# A minibinder against a Lactobacillaceae acyltransferase

The starting design was a 68-residue minibinder that laid two helices against a helical stretch near the N-terminus of its target, an acyltransferase from Lactobacillaceae.

Target sequence: MLEKILNAINHYRVLLKYKIIYKEKLNVGRGIRFRGNSRFSISTNAEVMIGNNVFINDGCSINSRKSVVIGNDTIIGEGVKIYDHNHRFNKQMKKSQQGFSVAPVKIGSNCWIGSNVVILKGVHIGNNTVIGAGVVLDKSVGSNKIVTANRKIKIDKINYKINYKE

Starting binder: YELNKDDEEEVEAEMRMVALALYLDFKAEGIVVDKDGNAYNGEETDLEYLEFEEFFEATKKYLRKLIQ

In silico complex, binder last:
Amino acid sequence: MLEKILNAINHYRVLLKYKIIYKEKLNVGRGIRFRGNSRFSISTNAEVMIGNNVFINDGCSINSRKSVVIGNDTIIGEGVKIYDHNHRFNKQMKKSQQGFSVAPVKIGSNCWIGSNVVILKGVHIGNNTVIGAGVVLDKSVGSNKIVTANRKIKIDKINYKINYKE
Amino acid sequence: YELNKDDEEEVEAEMRMVALALYLDFKAEGIVVDKDGNAYNGEETDLEYLEFEEFFEATKKYLRKLIQ
Repeated sequence: MLEKILNAINHYRVLLKYKIIYKEKLNVGRGIRFRGNSRFSISTNAEVMIGNNVFINDGCSINSRKSVVIGNDTIIGEGVKIYDHNHRFNKQMKKSQQGFSVAPVKIGSNCWIGSNVVILKGVHIGNNTVIGAGVVLDKSVGSNKIVTANRKIKIDKINYKINYKE
Repeated sequence: YELNKDDEEEVEAEMRMVALALYLDFKAEGIVVDKDGNAYNGEETDLEYLEFEEFFEATKKYLRKLIQ
């Protein structure tokens, strides 16, 4: 009982906060749910559109400088980061002065985005797709796919200096 | 938990709980809201924080849309 009430309050608190701040730039469907806190950052000429019955877990960050779209019934794990932009870096000037490269992000419907996934600019994810936890996704993925990272842990001994003194 | 959307007293009570939670968050974060519902960085404005009831009235229109 109490947990369900607190979750409902948190759900609308997050929505109200960002609707006040971003107004028409943030559009959400019916039945969206938040657990904990997530952040939206939506630039002047950008938008975020989220469909119906989307669940967004704690600690997510959605940063739009152009367009981020999330389809209906998609589940977003904890700590997911979504960027439709990147700082430019290859001009001979200070990094802070080089502006942004932008490309829209679209996540389809009925997807499961695993915890701590990072979705980079221009990525399109088809419907019914699963992105495994911890994946940094820099390529589009079709529908009905599962994406996992094949990461091997490298374990080496520390090469201490041999120092028998004193 | 289900909200009876036809019971205006229950809907208003829920809206007040949500608005109170946000009101406290905005004060802690230094975000000032005016009577029209516009948000400002408190370090960049001379506006005073609204009393809670004024804040609730200024934000109620957004809440009604979100709860629907």

On the binder's first helix, M17, V18, A21, L22 and F26 followed the target from I9 to I20, while D25 and E29 formed salt bridges with target R13 and K17. The second helix covered target Y12, L15, L16 and I20.

All structures and outcomes here were computed, so they are plausible predictions that no measurement has verified. Each step was compared with the reference, the best design up to that point. Residues belong to the binder unless marked as the target's.

## Around target L16 and I20

Step 1 made the replacement F26Y, where the phenylalanine lay against target K17 and I20. Introducing it gave no real shift in predicted binding, and the reference stayed. The tyrosine hydrogen-bonded to the backbone of target K17, N38 bonded to target K23, and Y62 reached target L16. Position 26 lost target I20, however, which may have offset these gains.

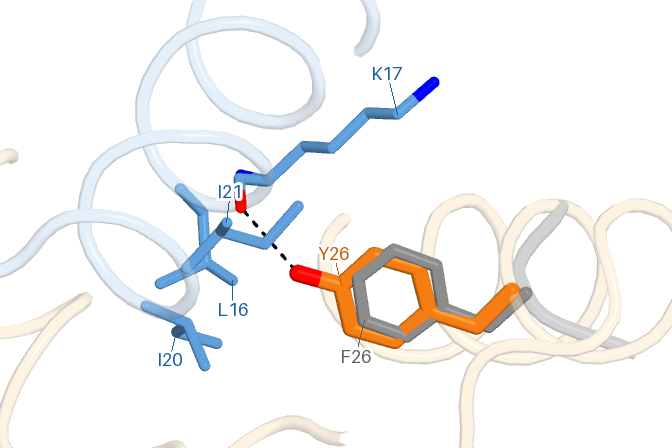
F26Y is shown near target K17 and I20, with the old side chain gray, the new one orange and target residues blue. In every panel, a dashed line is a polar contact in that particular model; a bond that most other predictions lack is treated as absent in the text.

Step 2 concerned Y62E, on the second helix, where the tyrosine rested on target I20. It helped predicted binding and was carried forward. The glutamate lay along target L16 and K19. Its negative charge may have suited the nearby lysine, although no salt bridge appeared.

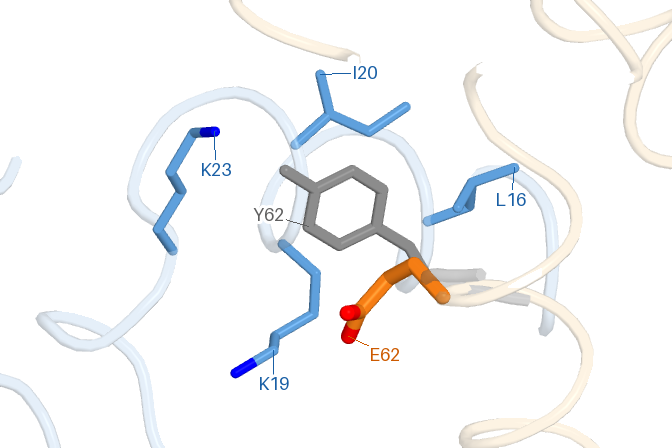
Y62E is shown with target L16, K19, I20 and K23.

Step 3 tried E62K+I67L, where E62 had met target L16 and K19, and I67 target Y12. The pair probably made no difference to modelled binding and was not kept. Leucine preserved the contact with target Y12, while lysine only grazed target L16 and I20. The contacts did not explain why this charge reversal was tolerated.

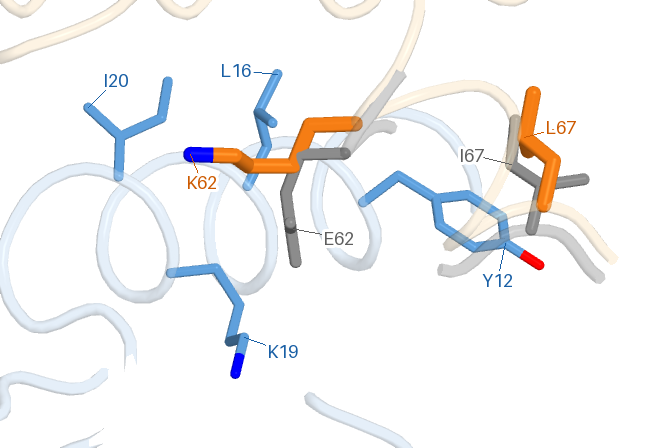
E62K+I67L is shown with target Y12, L16, K19 and I20.

## The N-terminus and both helices

Step 4 combined Y1I+A21I. In the reference, Y1 touched target K4 and I5, and A21 touched target R13. The variant was dropped, with far worse predicted binding. I1 had no lasting hold on the target, while residue 21 still met target R13. Either the missing ring or crowding at position 21 could have been responsible.

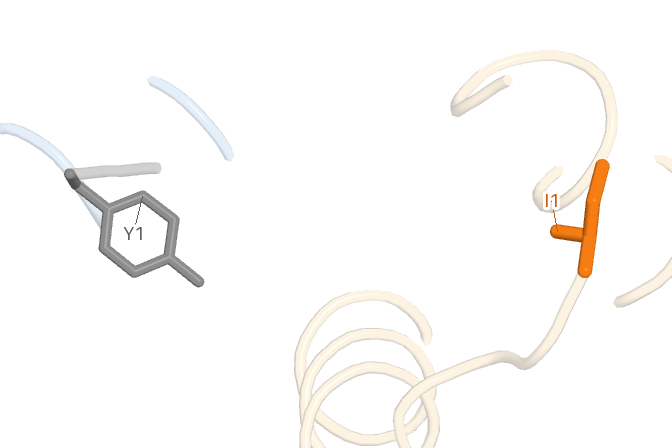
Y1I is shown with the old binder superimposed on the new pose.

Step 5 made E62Q+L66S. Both old residues touched target L16 and K19, and L66 also reached target L15. With the pair came a decline in predicted binding, so it was set aside. Each new residue retained only target L16. Loss of charge, of hydrophobic surface, or of both may have mattered.

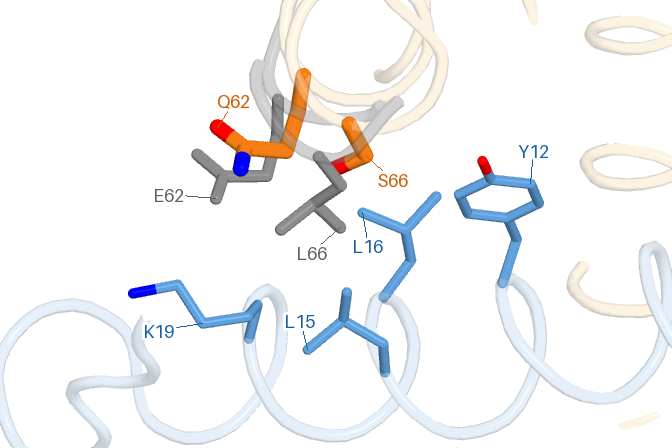
E62Q+L66S is shown with target Y12, L15, L16 and K19.

## The first helix at target K17

Step 6 turned to L22H, where the leucine sat among target R13, L16 and K17. It hurt predicted binding severely and was discarded. The binder could no longer be placed reliably, perhaps because a polar ring fitted poorly between a leucine and the aliphatic stems of two basic residues.

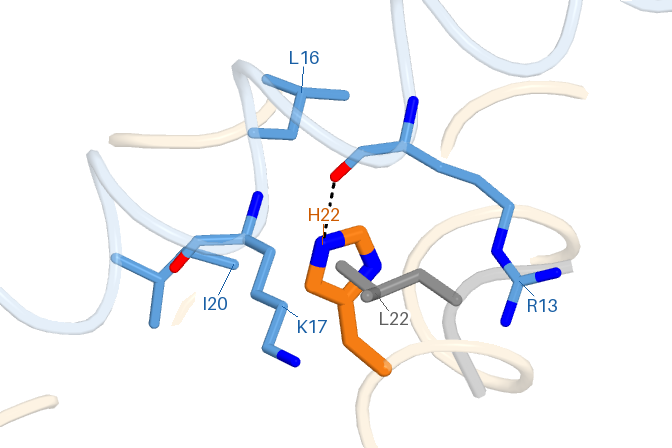
L22H is shown with target R13, L16, K17 and I20.

Step 7 repeated F26Y, now with E62 present and F26 still against target K17 and I20. The replacement probably improved binding, according to the prediction, and joined the reference. Y26 hydrogen-bonded to the backbone of target K17, kept target I20 and added target I21. Elsewhere, Y1 gained target A8, L3 gained target Y12, and L22 lost target R13. Unlike in step 1, the hydrogen bond cost the ring no packing, which suggested that its value depended on the surrounding sequence.

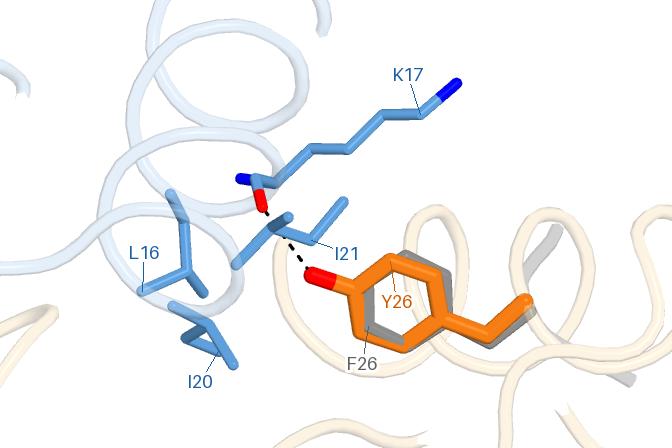
F26Y is shown with target L16, K17, I20 and I21.

Step 8 tried L22R, at a leucine now touching target L16 and K17. This variant was one to drop, as it was expected to bind far worse. No dependable arrangement of the complex emerged. Arginine presumably brought an unwelcome positive charge into a hydrophobic site flanked by target R13 and K17.

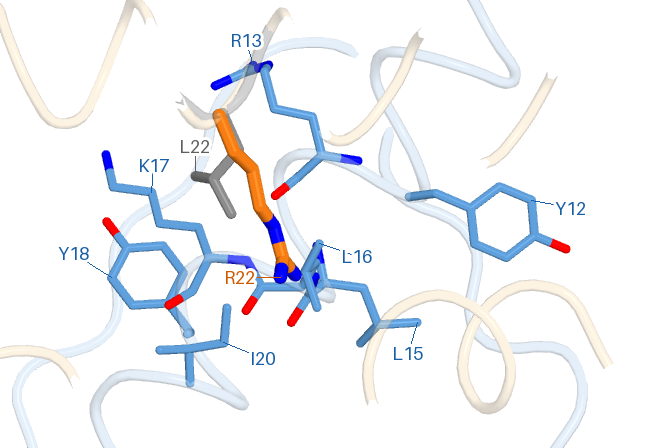
The L22R variant is overlaid on the earlier design's pose, near target R13, L16 and K17.

## From target A8 to L16

Step 9 made Y1D, where the tyrosine leaned on target A8. Introducing aspartate lowered predicted binding, and Y1 stayed. D1 made no persistent contact, and the distant Y26 lost target I20 and I21. A short, charged side chain probably offered little to this nonpolar patch.

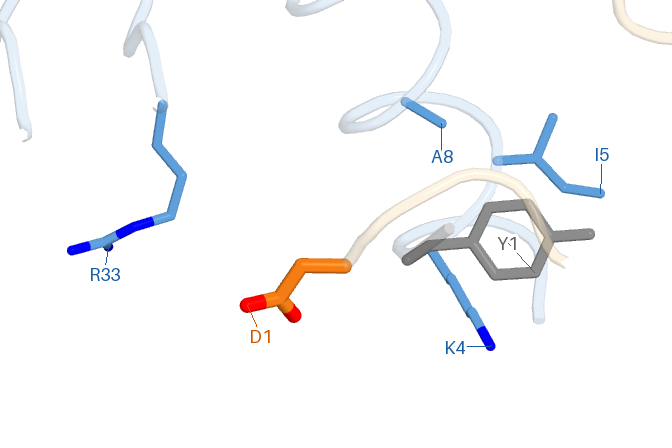
Y1D is shown with target K4, I5, A8 and R33.

Step 10 examined V18M, where the valine nestled against target I9 and Y12. It greatly hurt modelled binding and was rejected. The binder's position became uncertain, so the longer methionine overfilling a snug site was only a possible explanation.

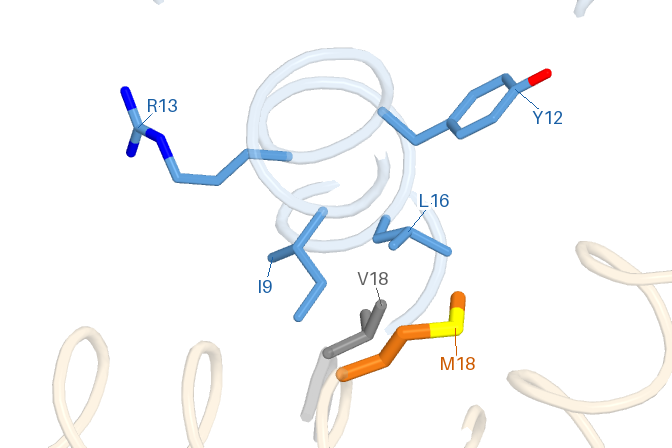
V18M is shown with target I9, Y12, R13 and L16.

Step 11 made A19I, at an alanine with no consistent target contact. It probably improved computed binding and was adopted. The isoleucine only brushed target L16, and E62 lost target K19. These contacts hardly explained the gain, though the larger side chain may have supported neighbouring binder residues.

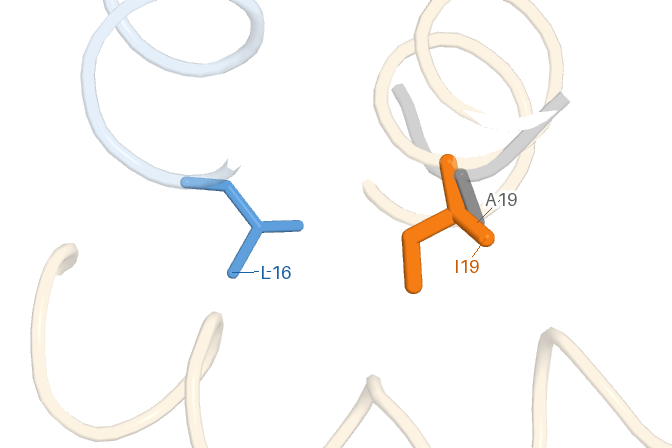
A19I is shown beside target L16.

## The strand and first helix near target I21

Step 12 tried A39R, on the second strand, where the alanine abutted target I21. The variant was dropped, being predicted to bind far worse. It gave no trustworthy placement on the target. A long, charged side chain probably could not fit where a methyl group had sat.

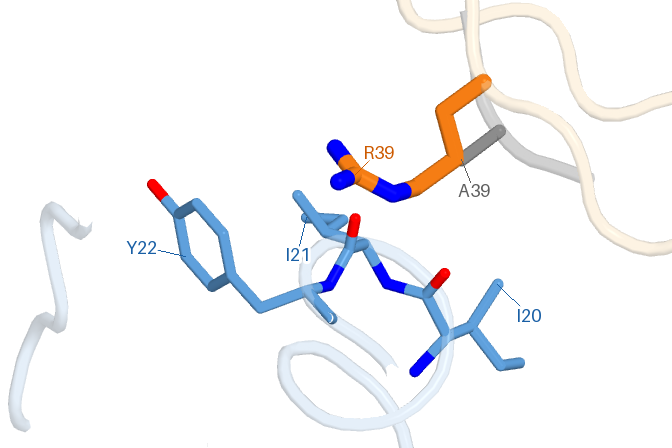
The A39R variant is overlaid on the earlier design's pose, near target I20, I21 and Y22.

Step 13 combined L22N+Y26L. L22 had touched target L16 and K17, while Y26 had met target K17 and I21 and supplied its backbone hydrogen bond. The result was a steep decline in predicted binding, and the reference stood. N22 kept the leucine's neighbours and bonded to the backbone of target R13, and E62 regained target K19. L26 touched target K17, I20 and I21 without a hydrogen bond. Burying a polar amide, losing the tyrosine, or both could have explained the decline.

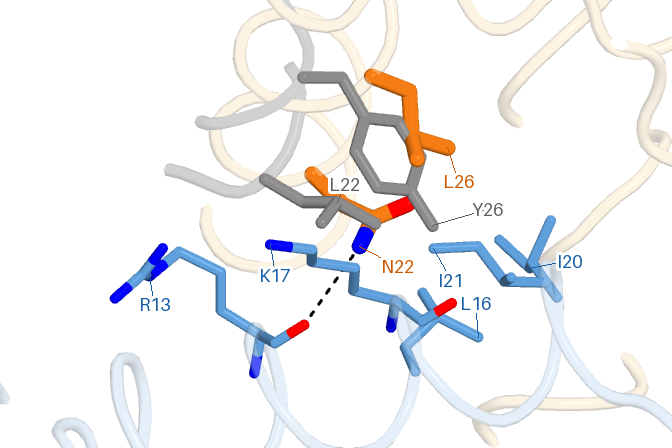
L22N+Y26L is shown with target R13, L16, K17, I20 and I21.

## From target I5 to K17

Step 14 brought in Y1W+E14F, at two positions that then had no stable contact with the target. The pair helped predicted binding and became part of the reference. W1 settled on target I5, and F14 covered target A8, I9 and Y12. Together they probably extended the hydrophobic interface, but neither could be credited alone.

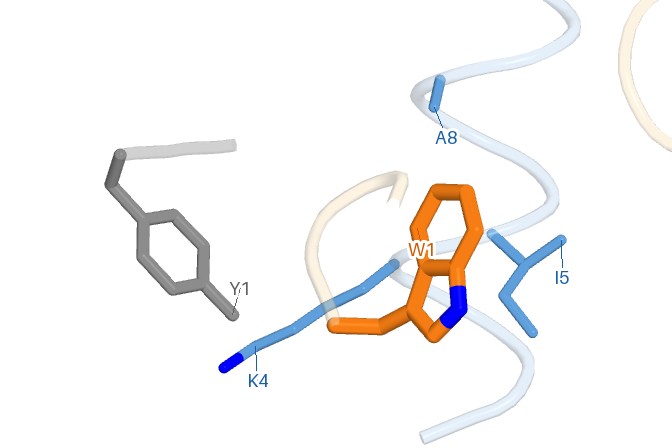
Y1W is shown near target K4, I5 and A8, with the old binder superimposed on the new pose.

Step 15 made L22E, where the leucine still lay against target L16 and K17. In the prediction it impaired binding heavily, and it was not retained. The glutamate formed a salt bridge with target R13 and kept target K17 but lost target L16. The ion pair apparently could not repay the loss of hydrophobic packing.

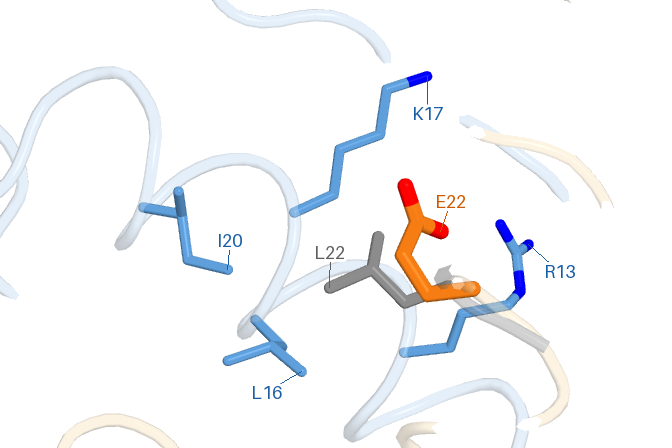
L22E is shown with target R13, L16, K17 and I20.

Step 16 tried F14W+E29Y. F14 had covered target A8, I9 and Y12, and E29 had formed a salt bridge with target K17. The variant was dropped for far worse predicted binding. Although E62 regained target K19, W14 lost target I9 and Y29 merely skimmed target K17. The bulkier ring at 14 and the broken salt bridge were both plausible causes.

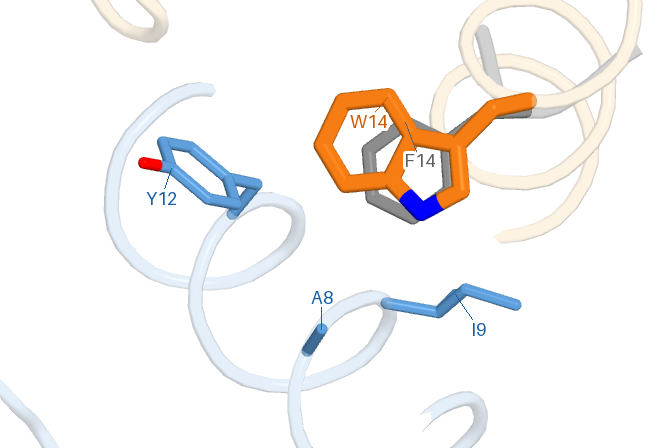
F14W is shown with target A8, I9 and Y12.

## The interface as a whole

The best design carried Y1W+E14F+A19I+F26Y+Y62E. It had a confidently modelled interface and was predicted to bind far better than the start.

Final binder: WELNKDDEEEVEAFMRMVILALYLDYKAEGIVVDKDGNAYNGEETDLEYLEFEEFFEATKKELRKLIQ

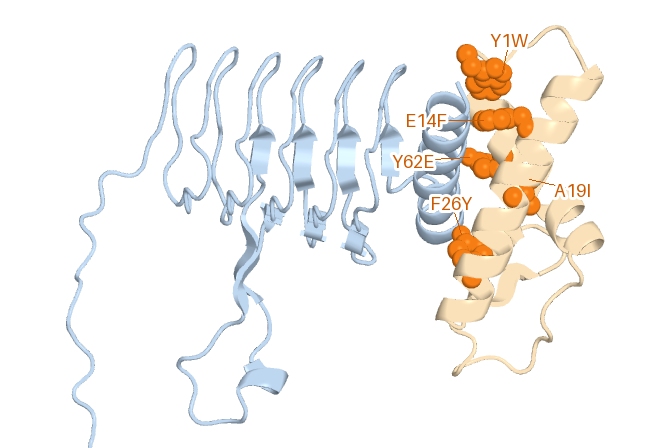
The final complex is shown with the target pale blue, the binder pale orange and side chains that differ from the start as orange spheres.

The predictions favored a closely fitted hydrophobic centre, with V18 against target I9 and Y12 and L22 against target L16 and K17. L63, L66 and I67 added packing from the second helix. Isoleucine was preferred to alanine at 19, and glutamate to tyrosine at 62, though a need for negative charge there was not established.

At one end, the predictions favored the aromatic pair W1 and F14 over target I5 to Y12. At the other, they favored a small A39 against target I21 and, with E62 present, a tyrosine at 26 that both packed and hydrogen-bonded to the target backbone. The acidic D25 and E29 remained paired with target R13 and K17, although neither was tested alone.

The clearest things to avoid were polar or charged side chains at 22, methionine at 18, arginine at 39 and aspartate at 1. In these models, a new polar contact tended to pay only when the hydrophobic packing around it was preserved.